Successive replacements in a minibinder against a Verrucomicrobiales peroxiredoxin

The target was a peroxiredoxin from a Verrucomicrobiales bacterium.

Target sequence: MAEPEVKNRKPRLLILIDSDPRTSPRPAEALRVAGGIGVWEQVQVSVVLRHAASWAYSANAEGLKGGRMFRQFIGMVRESGGEVYVQASEETMQVIDAETLMQRNLKDSRLAELAAGADYLMRF

Starting binder sequence: DEKREIFEEIERKAFKFMDGRESRAELEKWLREKFKKHGISEEDVERFIRFVDLLKGFWSHDRLKQVLQIMLDVIFPNA

Co-folded model of the target and the binder:
């Protein structure tokens, strides 16, 4: 076999989460997937918590399906070079800290750029 | 094609494990033999097994299939 090809960049995975973590287990399951893939360090993972899903960044995680594990999985994604963004709603803007909104709240145009650059796309 | 058939076989094994129809030891043994035939590093085998174990109990099989296909695509390049 010829020598392995040199990779210029990691494959990119975009995970879109639309479901509400207050009523659905899907957001926590999606973040578990994102964290698990991210620590493998062979896939660049970006997560976008859209609208109701952005409750995952709320200060009171105890009311969420998945509870305290959200912060752990978000941390795992970031430690491996990925990111967890939001598209906050009017409601969730009131419960997400200002730094997260300044750094991670995406406009649609930025989301479109992420989607265009993704090698894989999943929705939850 | 041959790559598709390999992925489907591995997916069936992983789903048997995730559904509780196969032990972790049985899955590990089978995967090590399968991946060795295709030159996959022991490190990648260990990571794949841990990843499958992490996903045990997922409620949506369609999403699990997508995740497994991504991981296998990364492990099995176009060679």
């Amino acid at each position: 076999m010829a020598e392995p090809e040199v990779k210029n960049r990691k494959p990119r995975l975009l995970i879109l989460i639309d479901s509400d973590p207050r009523t659905s287990p899907r957001p926590a399951e999606a973040l578990r997937v994102a964290g698990g893939i991210g620590v493998w360090e062979q896939v660049q993972v970006s997560v976008v918590l859209r609208h109701a899903a952005s409750w995952a960044y709320s200060a009171n995680a105890e009311g969420l399906k998945g509870g305290r594990m959200f912060r752990q999985f978000i941390g795992m994604v970031r430690e491996s070079g990925g990111e967890v963004y939001v598209q906050a709603s009017e409601e969730t803007m009131q419960v997400i800290d200002a730094e997260t909104l300044m750094q991670r709240n995406l406009k649609d145009s930025r989301l479109a750029e992420l989607a265009a650059g993704a090698d894989y796309l999943m929705r939850f | 094609d041959e790559k598709r058939e390999i992925f489907e076989e591995i997916e069936r094994k992983a789903f048997k494990f995730m559904d509780g129809r196969e032990s972790r030891a049985e899955l590990e043994k089978w995967l090590r033999e399968k991946f060795k035939k295709h030159g996959i590093s022991e490190e990648d085998v260990e990571r794949f097994i841990r990843f499958v174990d992490l996903l045990k109990g997922f409620w949506s099989h369609d999403r699990l299939k997508q995740v497994l296909q991504i991981m296998l695509d990364v492990i099995f390049p176009n060679a």

All structures and statements about binding here came from computation, not experiment.

The first mutant was Leu54Arg+Ile70Tyr. Binder Leu54 had rested against target Arg32, and Ile70 against target Tyr120 and Met122. The mutant was predicted to bind more weakly than the starting baseline and could not be placed reliably. Charge repulsion from Arg32 or crowding by the tyrosine may have been responsible.

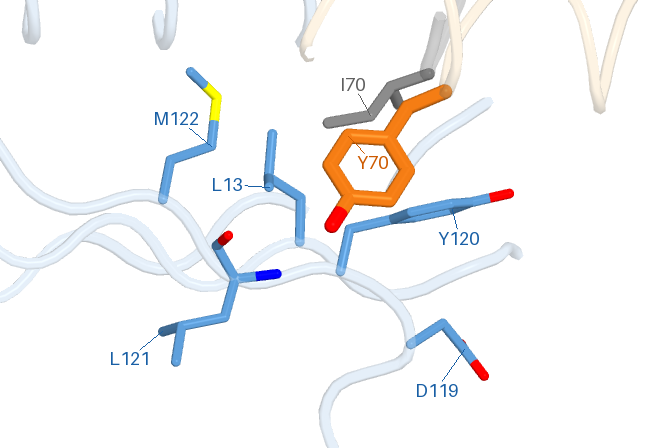
Ile70Tyr overlaid on the earlier pose near target Tyr120 and Met122, with the old side chain gray, the new one orange and target residues blue. Dashes in these pictures mark polar contacts in a single prediction; the text counts only contacts that most of the models share.

In Arg47Ile+Phe58Ile+Arg63Gln, the original residues had met target Trp40 (Arg47), Glu29, Arg32, Val33 and Phe124 (Phe58), and Phe124 and the Arg123 backbone (Arg63). Predicted binding was essentially unchanged. Ile47 retained Trp40 and Gln63 the backbone hydrogen bond, but Ile58 made no lasting contact. New contacts elsewhere, including binder Val74 with target Gln42, perhaps compensated.

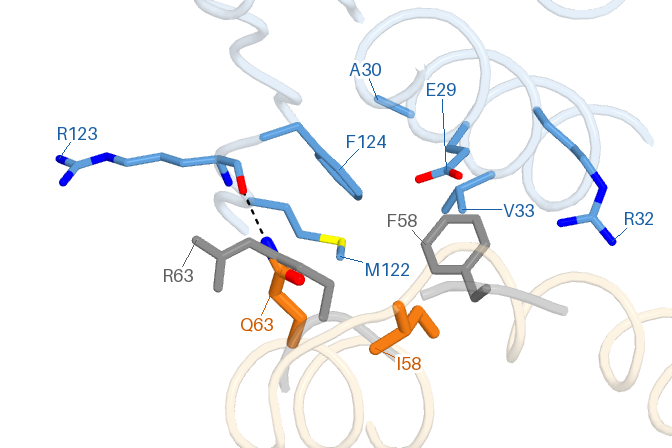
Arg63Gln and Phe58Ile near target Glu29, Val33, Arg123 and Phe124.

Leu55Ser replaced a helix 3 residue that only grazed target Val33. It left predicted binding about the same. The serine merely brushed target Arg32, suggesting that this side chain contributed little at this stage.

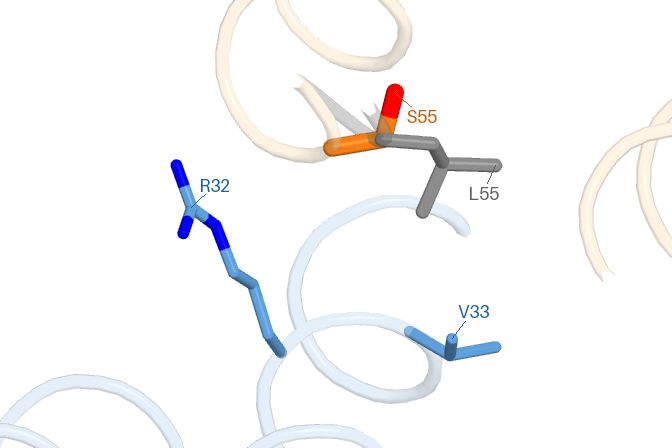
Leu55Ser beside target Arg32 and Val33.

Arg47Val+Ser60Asp+Arg63Ala changed the arginines contacting target Trp40, Arg123 and Phe124, along with a loop serine that had no stable partner. The combination was predicted to improve binding and became the baseline. Val47 kept Trp40, Ala63 kept Phe124 without the hydrogen bond, and Asp60 formed a salt bridge with target Arg26. This charge pairing plausibly helped, although it was not tested alone.

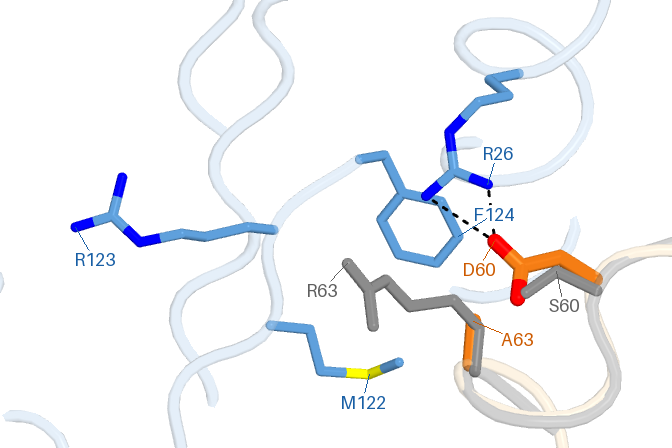
Arg63Ala and Ser60Asp with target Arg26, Arg123 and Phe124.

Next came Phe51Arg+Phe58Gln+Met71Lys. Phe51 had covered target Gly36 and Ile37, Phe58 target Glu29 and Phe124, and Met71 target Trp40. The mutant was predicted to bind much more weakly, with no dependable docking arrangement. Burying polar or charged groups against this largely nonpolar surface was probably costly.

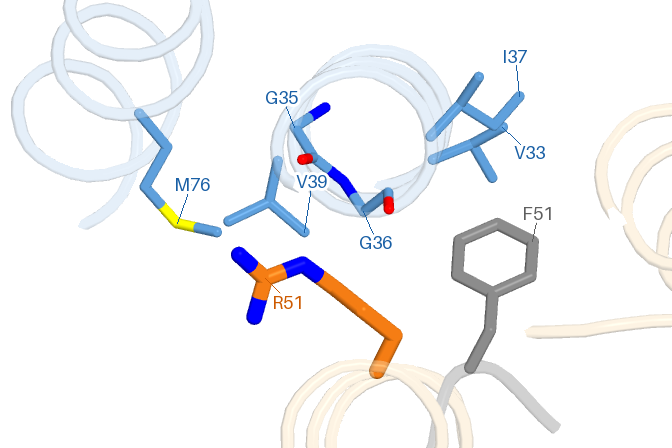
Phe51Arg near target Val33, Gly36 and Ile37.

Phe51Trp+Ile70Leu+Asp73Phe altered the residues lying against target Gly36 and Ile37 (Phe51) and Tyr120 and Met122 (Ile70), plus Asp73, which skimmed Tyr120. These replacements were predicted to impair binding severely, and the pose was uncertain. All the new side chains were hydrophobic, so a mismatch of size or shape was a possible cause.

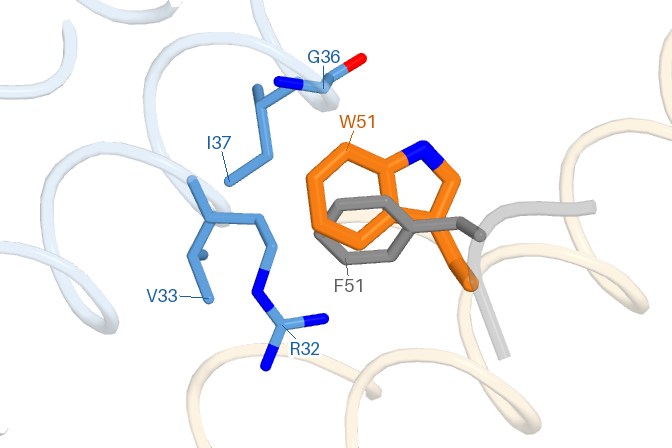
Phe51Trp beside target Gly36 and Ile37.

In Leu54Phe+Phe58Met, the leucine had contacted target Arg32 through both side chain and backbone, and the phenylalanine had touched target Glu29 and Phe124. This mutant was predicted to bind far more tightly and was carried forward. Phe54 kept Arg32 and also reached target Gly36, Phe73 and Met76, while Met58 settled against Glu29 and Val33. The backbones of binder residues 56 and 59 gained hydrogen bonds to Arg32 and Glu29, respectively. The ring probably filled space beyond leucine's reach, and the flexible methionine may have let the loop seat better.

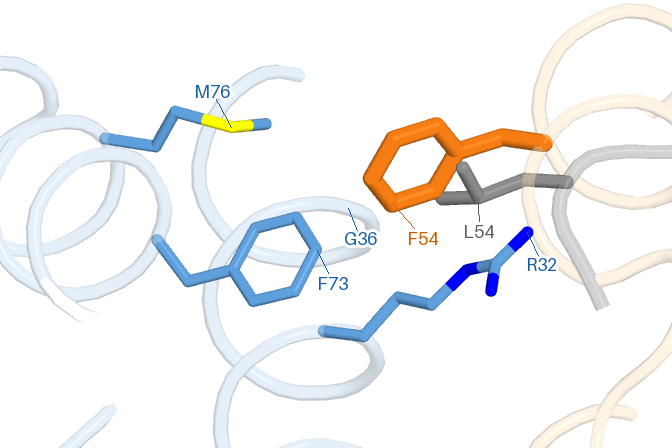
Leu54Phe among target Arg32, Gly36, Phe73 and Met76.

Trp59Glu replaced a loop residue that leaned on target Pro25 and hydrogen-bonded through its backbone to target Glu29. It was predicted to improve binding and became the baseline. Glu59 kept the bond but lost Pro25 and brought a like charge near Glu29, so its own contacts did not explain the gain.

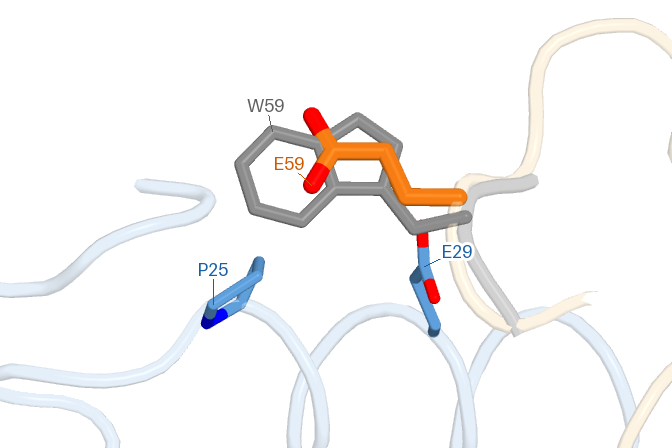
Trp59Glu near target Pro25 and Glu29.

Met58Ser+Gln66Met+Asp73Met followed. Met58 had spanned target Glu29, Arg32 and Val33, Gln66 had touched target Met122 and bonded to the Leu121 backbone, and Asp73 had hydrogen-bonded to target Tyr120. Much weaker binding was predicted. Ser58 made only a hydrogen bond to Glu29, both new methionines forfeited their predecessors' bonds, and the loop backbone let go of Glu29. Added nonpolar contacts in helix 4 apparently could not offset these losses.

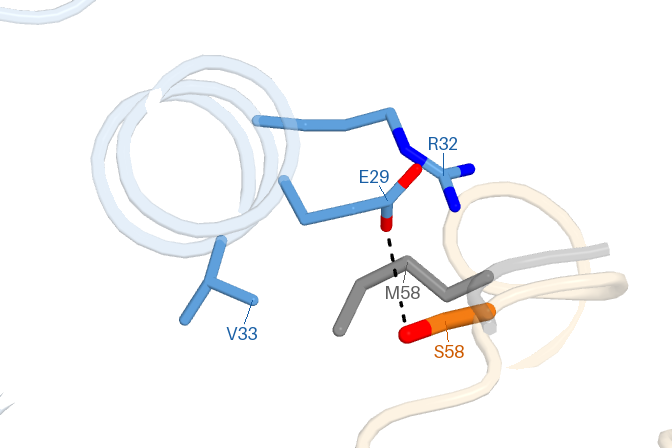
Met58Ser with target Glu29, Arg32 and Val33.

In Leu55Ile+Glu59Met, Leu55 had lain against target Arg32 and Val33, and Glu59 beside target Glu29. Predicted binding hardly moved. Met59 kept the backbone bond, removed the like charge and touched target Pro25, whereas Ile55 only grazed Arg32. These effects may have cancelled.

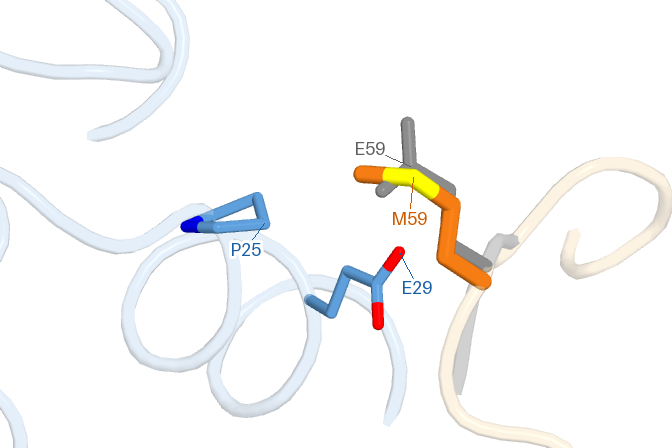
Glu59Met beside target Pro25 and Glu29.

Lys56Leu+Val74Asp changed a lysine whose backbone bonded to target Arg32 and a valine nestled among target Pro11, Trp40 and Tyr120. The pair was predicted to impair binding greatly and yielded no trustworthy pose. A carboxylate in that hydrophobic niche was the likelier cause, since leucine could still offer the backbone bond.

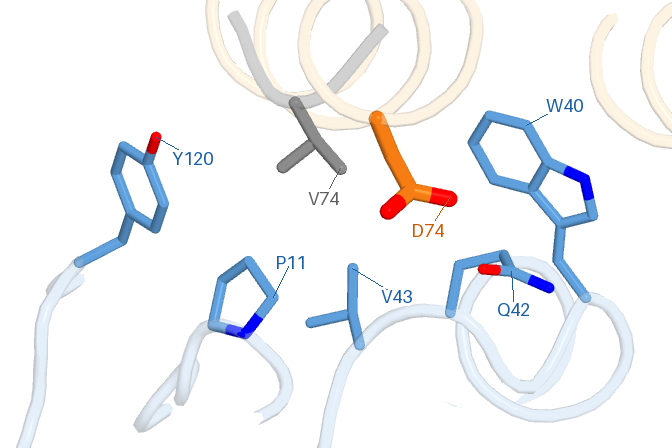
Val74Asp among target Pro11, Trp40 and Tyr120.

Phe54Asp+Asp60Gln+Ala63Trp involved the ring against target Arg32, Gly36 and Met76, the salt bridge to target Arg26, and the alanine beside target Phe124. The mutant was predicted to bind more weakly. Asp54 retained only its backbone bond and Gln60 had no persistent partner, losses that probably outweighed the new contacts of Trp63 with target Glu29 and Val33.

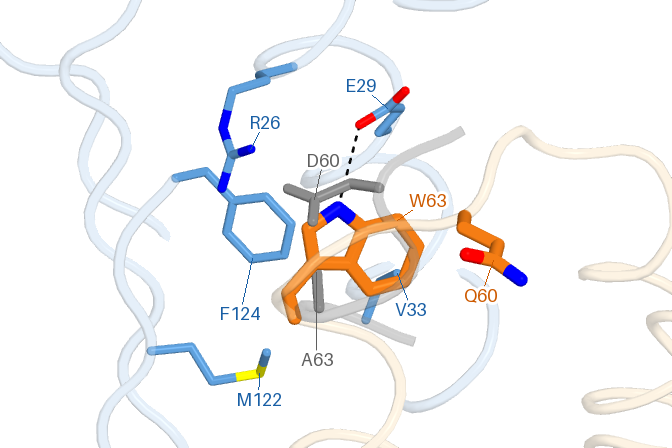
Ala63Trp and Asp60Gln near target Arg26, Glu29, Val33 and Phe124.

In Ile70Val+Asp73Glu, both original helix 4 residues had touched target Tyr120, with Ile70 also reaching Met122. The replacements were predicted to impair binding. Val70 lost Met122 and Glu73 lost the hydrogen bond to Tyr120, suggesting that side-chain length mattered along this strand.

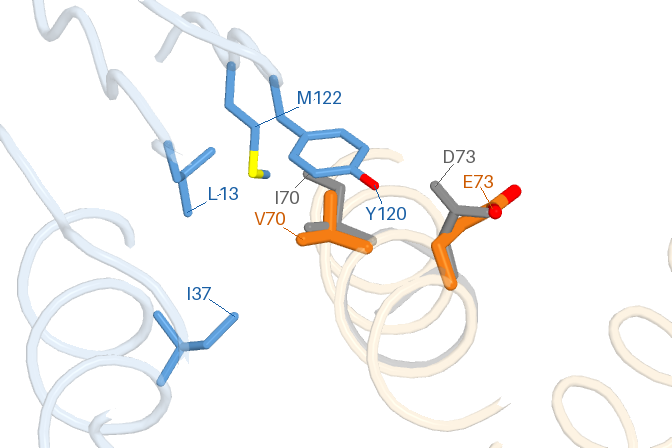
Ile70Val and Asp73Glu beside target Tyr120 and Met122.

Of the positions in Trp30Tyr+Leu55Ile+Leu64Ile, only Leu55 had consistently touched the target, at Arg32 and Val33. This mutant was predicted to bind more tightly and was adopted as the baseline. Ile55 kept just Arg32, Tyr30 and Ile64 stayed out of contact, and binder Met71 regained target Ile37. The contacts offered no clear explanation, though the binder's internal packing may have shifted.

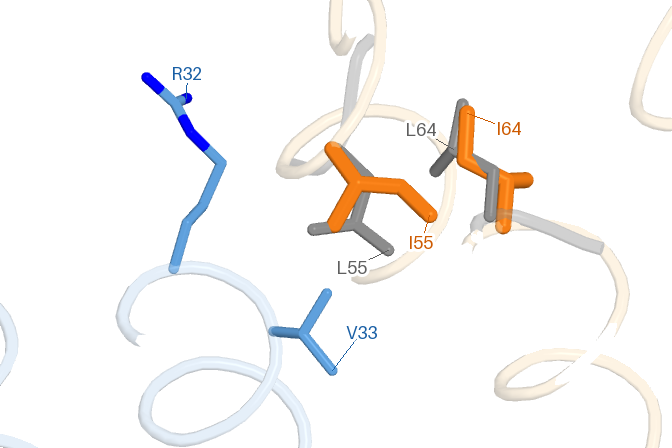
Leu55Ile and Leu64Ile, with target Arg32 and Val33.

Ile55Phe+Asp60Glu+Ala63Met enlarged the residues facing target Arg32, Arg26 and Phe124, respectively. It was predicted to impair binding sharply. Glu60 preserved the salt bridge and Met63 added target Glu29, Ala30 and Val33, but binder Phe54 lost target Phe73 and the backbone bonds from residues 59 and 60 to Glu29 disappeared. The added bulk may have displaced the loop.

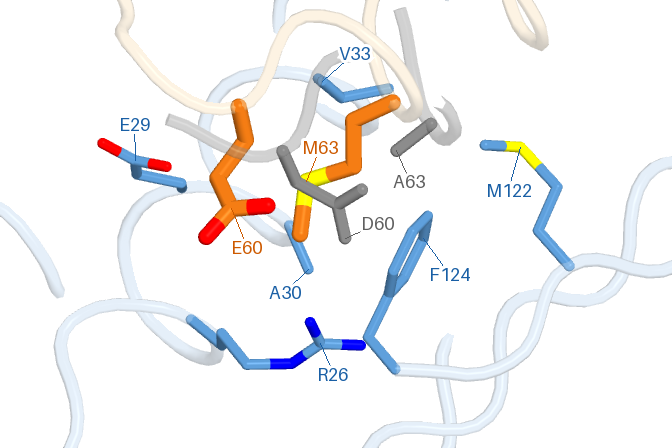
Ala63Met and Asp60Glu near target Arg26, Glu29, Val33 and Phe124.

Phe51Leu+Val67Ala+Met71Val shortened residues that touched target Gly36 and Ile37, Val33 and Met122, and Ile37 and Trp40, respectively. Predicted binding was comparable to the baseline. Of those contacts only Met122 was lost, so smaller nonpolar side chains seemed sufficient here.

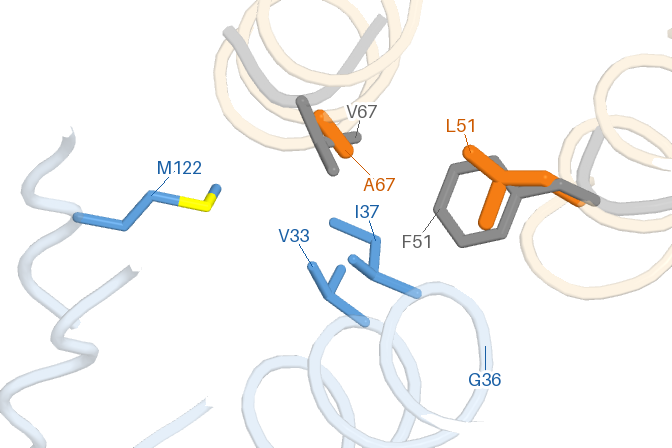
Val67Ala and Phe51Leu with target Val33, Gly36, Ile37 and Met122.

In Val67Ile+Ile70Met, the old residues had shared target Met122, with Val67 also meeting Val33 and Ile70 meeting Tyr120. The mutant was predicted to bind more weakly. Both new residues reached target Ile37, but Met70 traded Met122 for Val43, and binder Ile55 lost target Arg32. The longer side chains may have disturbed the seating of the helices.

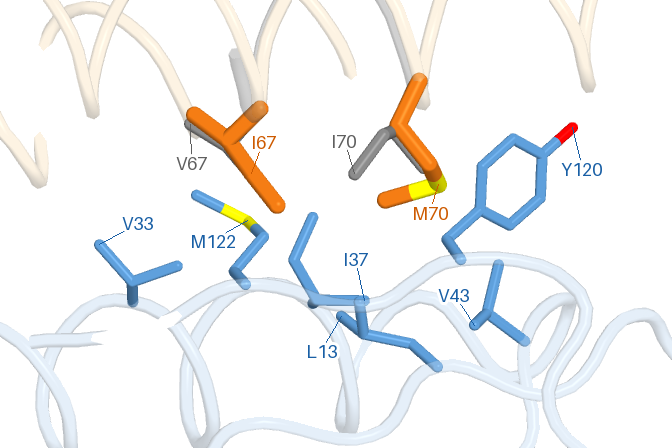
Val67Ile and Ile70Met near target Ile37, Val43, Tyr120 and Met122.

Ala63Leu changed only the residue beside target Phe124. It was predicted to impair binding. Leu63 gained target Glu29, Ala30 and Val33, while binder residues 55, 67 and 74 lost target Arg32, Met122 and Pro11, respectively. A bulky hydrophobe here apparently acted as a wedge, consistent with the tryptophan and methionine mutants.

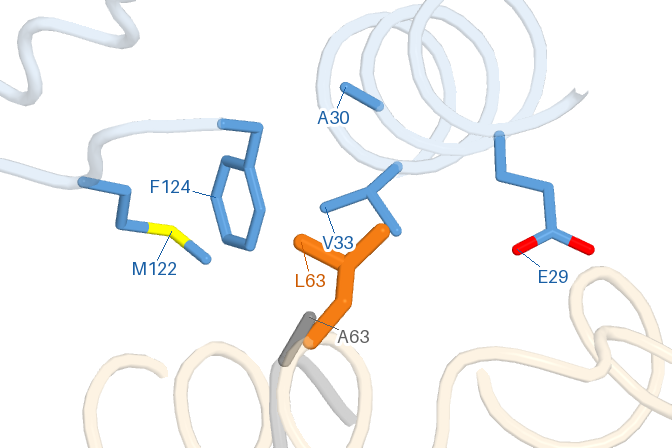
Ala63Leu among target Glu29, Ala30, Val33 and Phe124.

In Ile55Leu+Gly57Pro+Val67Ala, Ile55 had touched target Arg32, Gly57 had lacked a stable partner, and Val67 had met target Val33 and Met122. The mutant was predicted to bind more tightly and became the baseline. Leu55 recovered Val33, Pro57 lay against Arg32, and Ala67 kept only Val33. Proline may have stiffened the loop, though its contribution was not isolated.

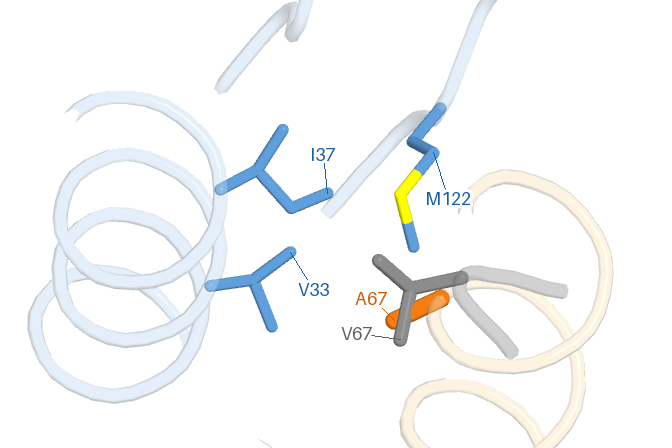
Val67Ala near target Val33, Ile37 and Met122.

This last mutant was the best overall, with a confidently modelled interface and far tighter predicted binding than the starting design. It carried Trp30Tyr+Arg47Val+Leu54Phe+Gly57Pro+Phe58Met+Trp59Glu+Ser60Asp+Arg63Ala+Leu64Ile+Val67Ala.

Final binder sequence: DEKREIFEEIERKAFKFMDGRESRAELEKYLREKFKKHGISEEDVEVFIRFVDFLKPMEDHDAIKQALQIMLDVIFPNA

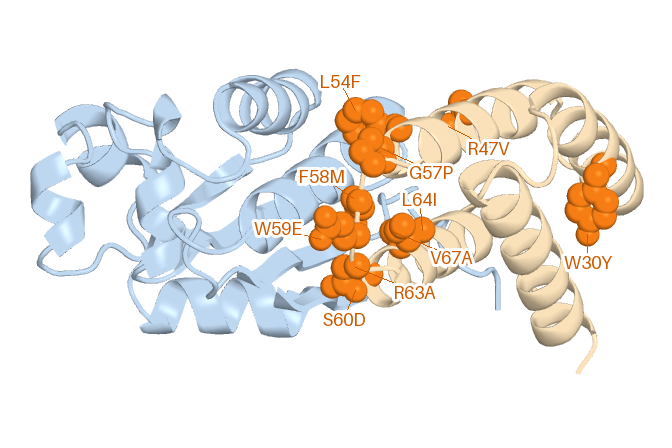
The final complex, with the target pale blue, the binder pale orange and side chains differing from the start as orange spheres.

Overall, the predictions favored a closely fitted, mainly nonpolar binder face. On helix 3, this meant phenylalanine at 54 against target Arg32, Gly36, Phe73 and Met76, and phenylalanine or leucine at 51 over Gly36 and Ile37. In the loop, they favored Pro57 and Met58 along the target helix and Asp60 paired with target Arg26. On helix 4, they favored small residues at 63 and 67, isoleucine at 70 against target Tyr120 and Met122, and Asp73 bonded to Tyr120, with nonpolar residues at 47, 71, 74 and 75 around target Trp40.

The predictions disfavored mutants carrying charges at binder positions 51, 54, 71 or 74, polar residues at 58, substitutes for Ile70, or large hydrophobes at 63. Most of these preferences were inferred from combined replacements, and additional contacts at one position did not reliably improve predicted binding.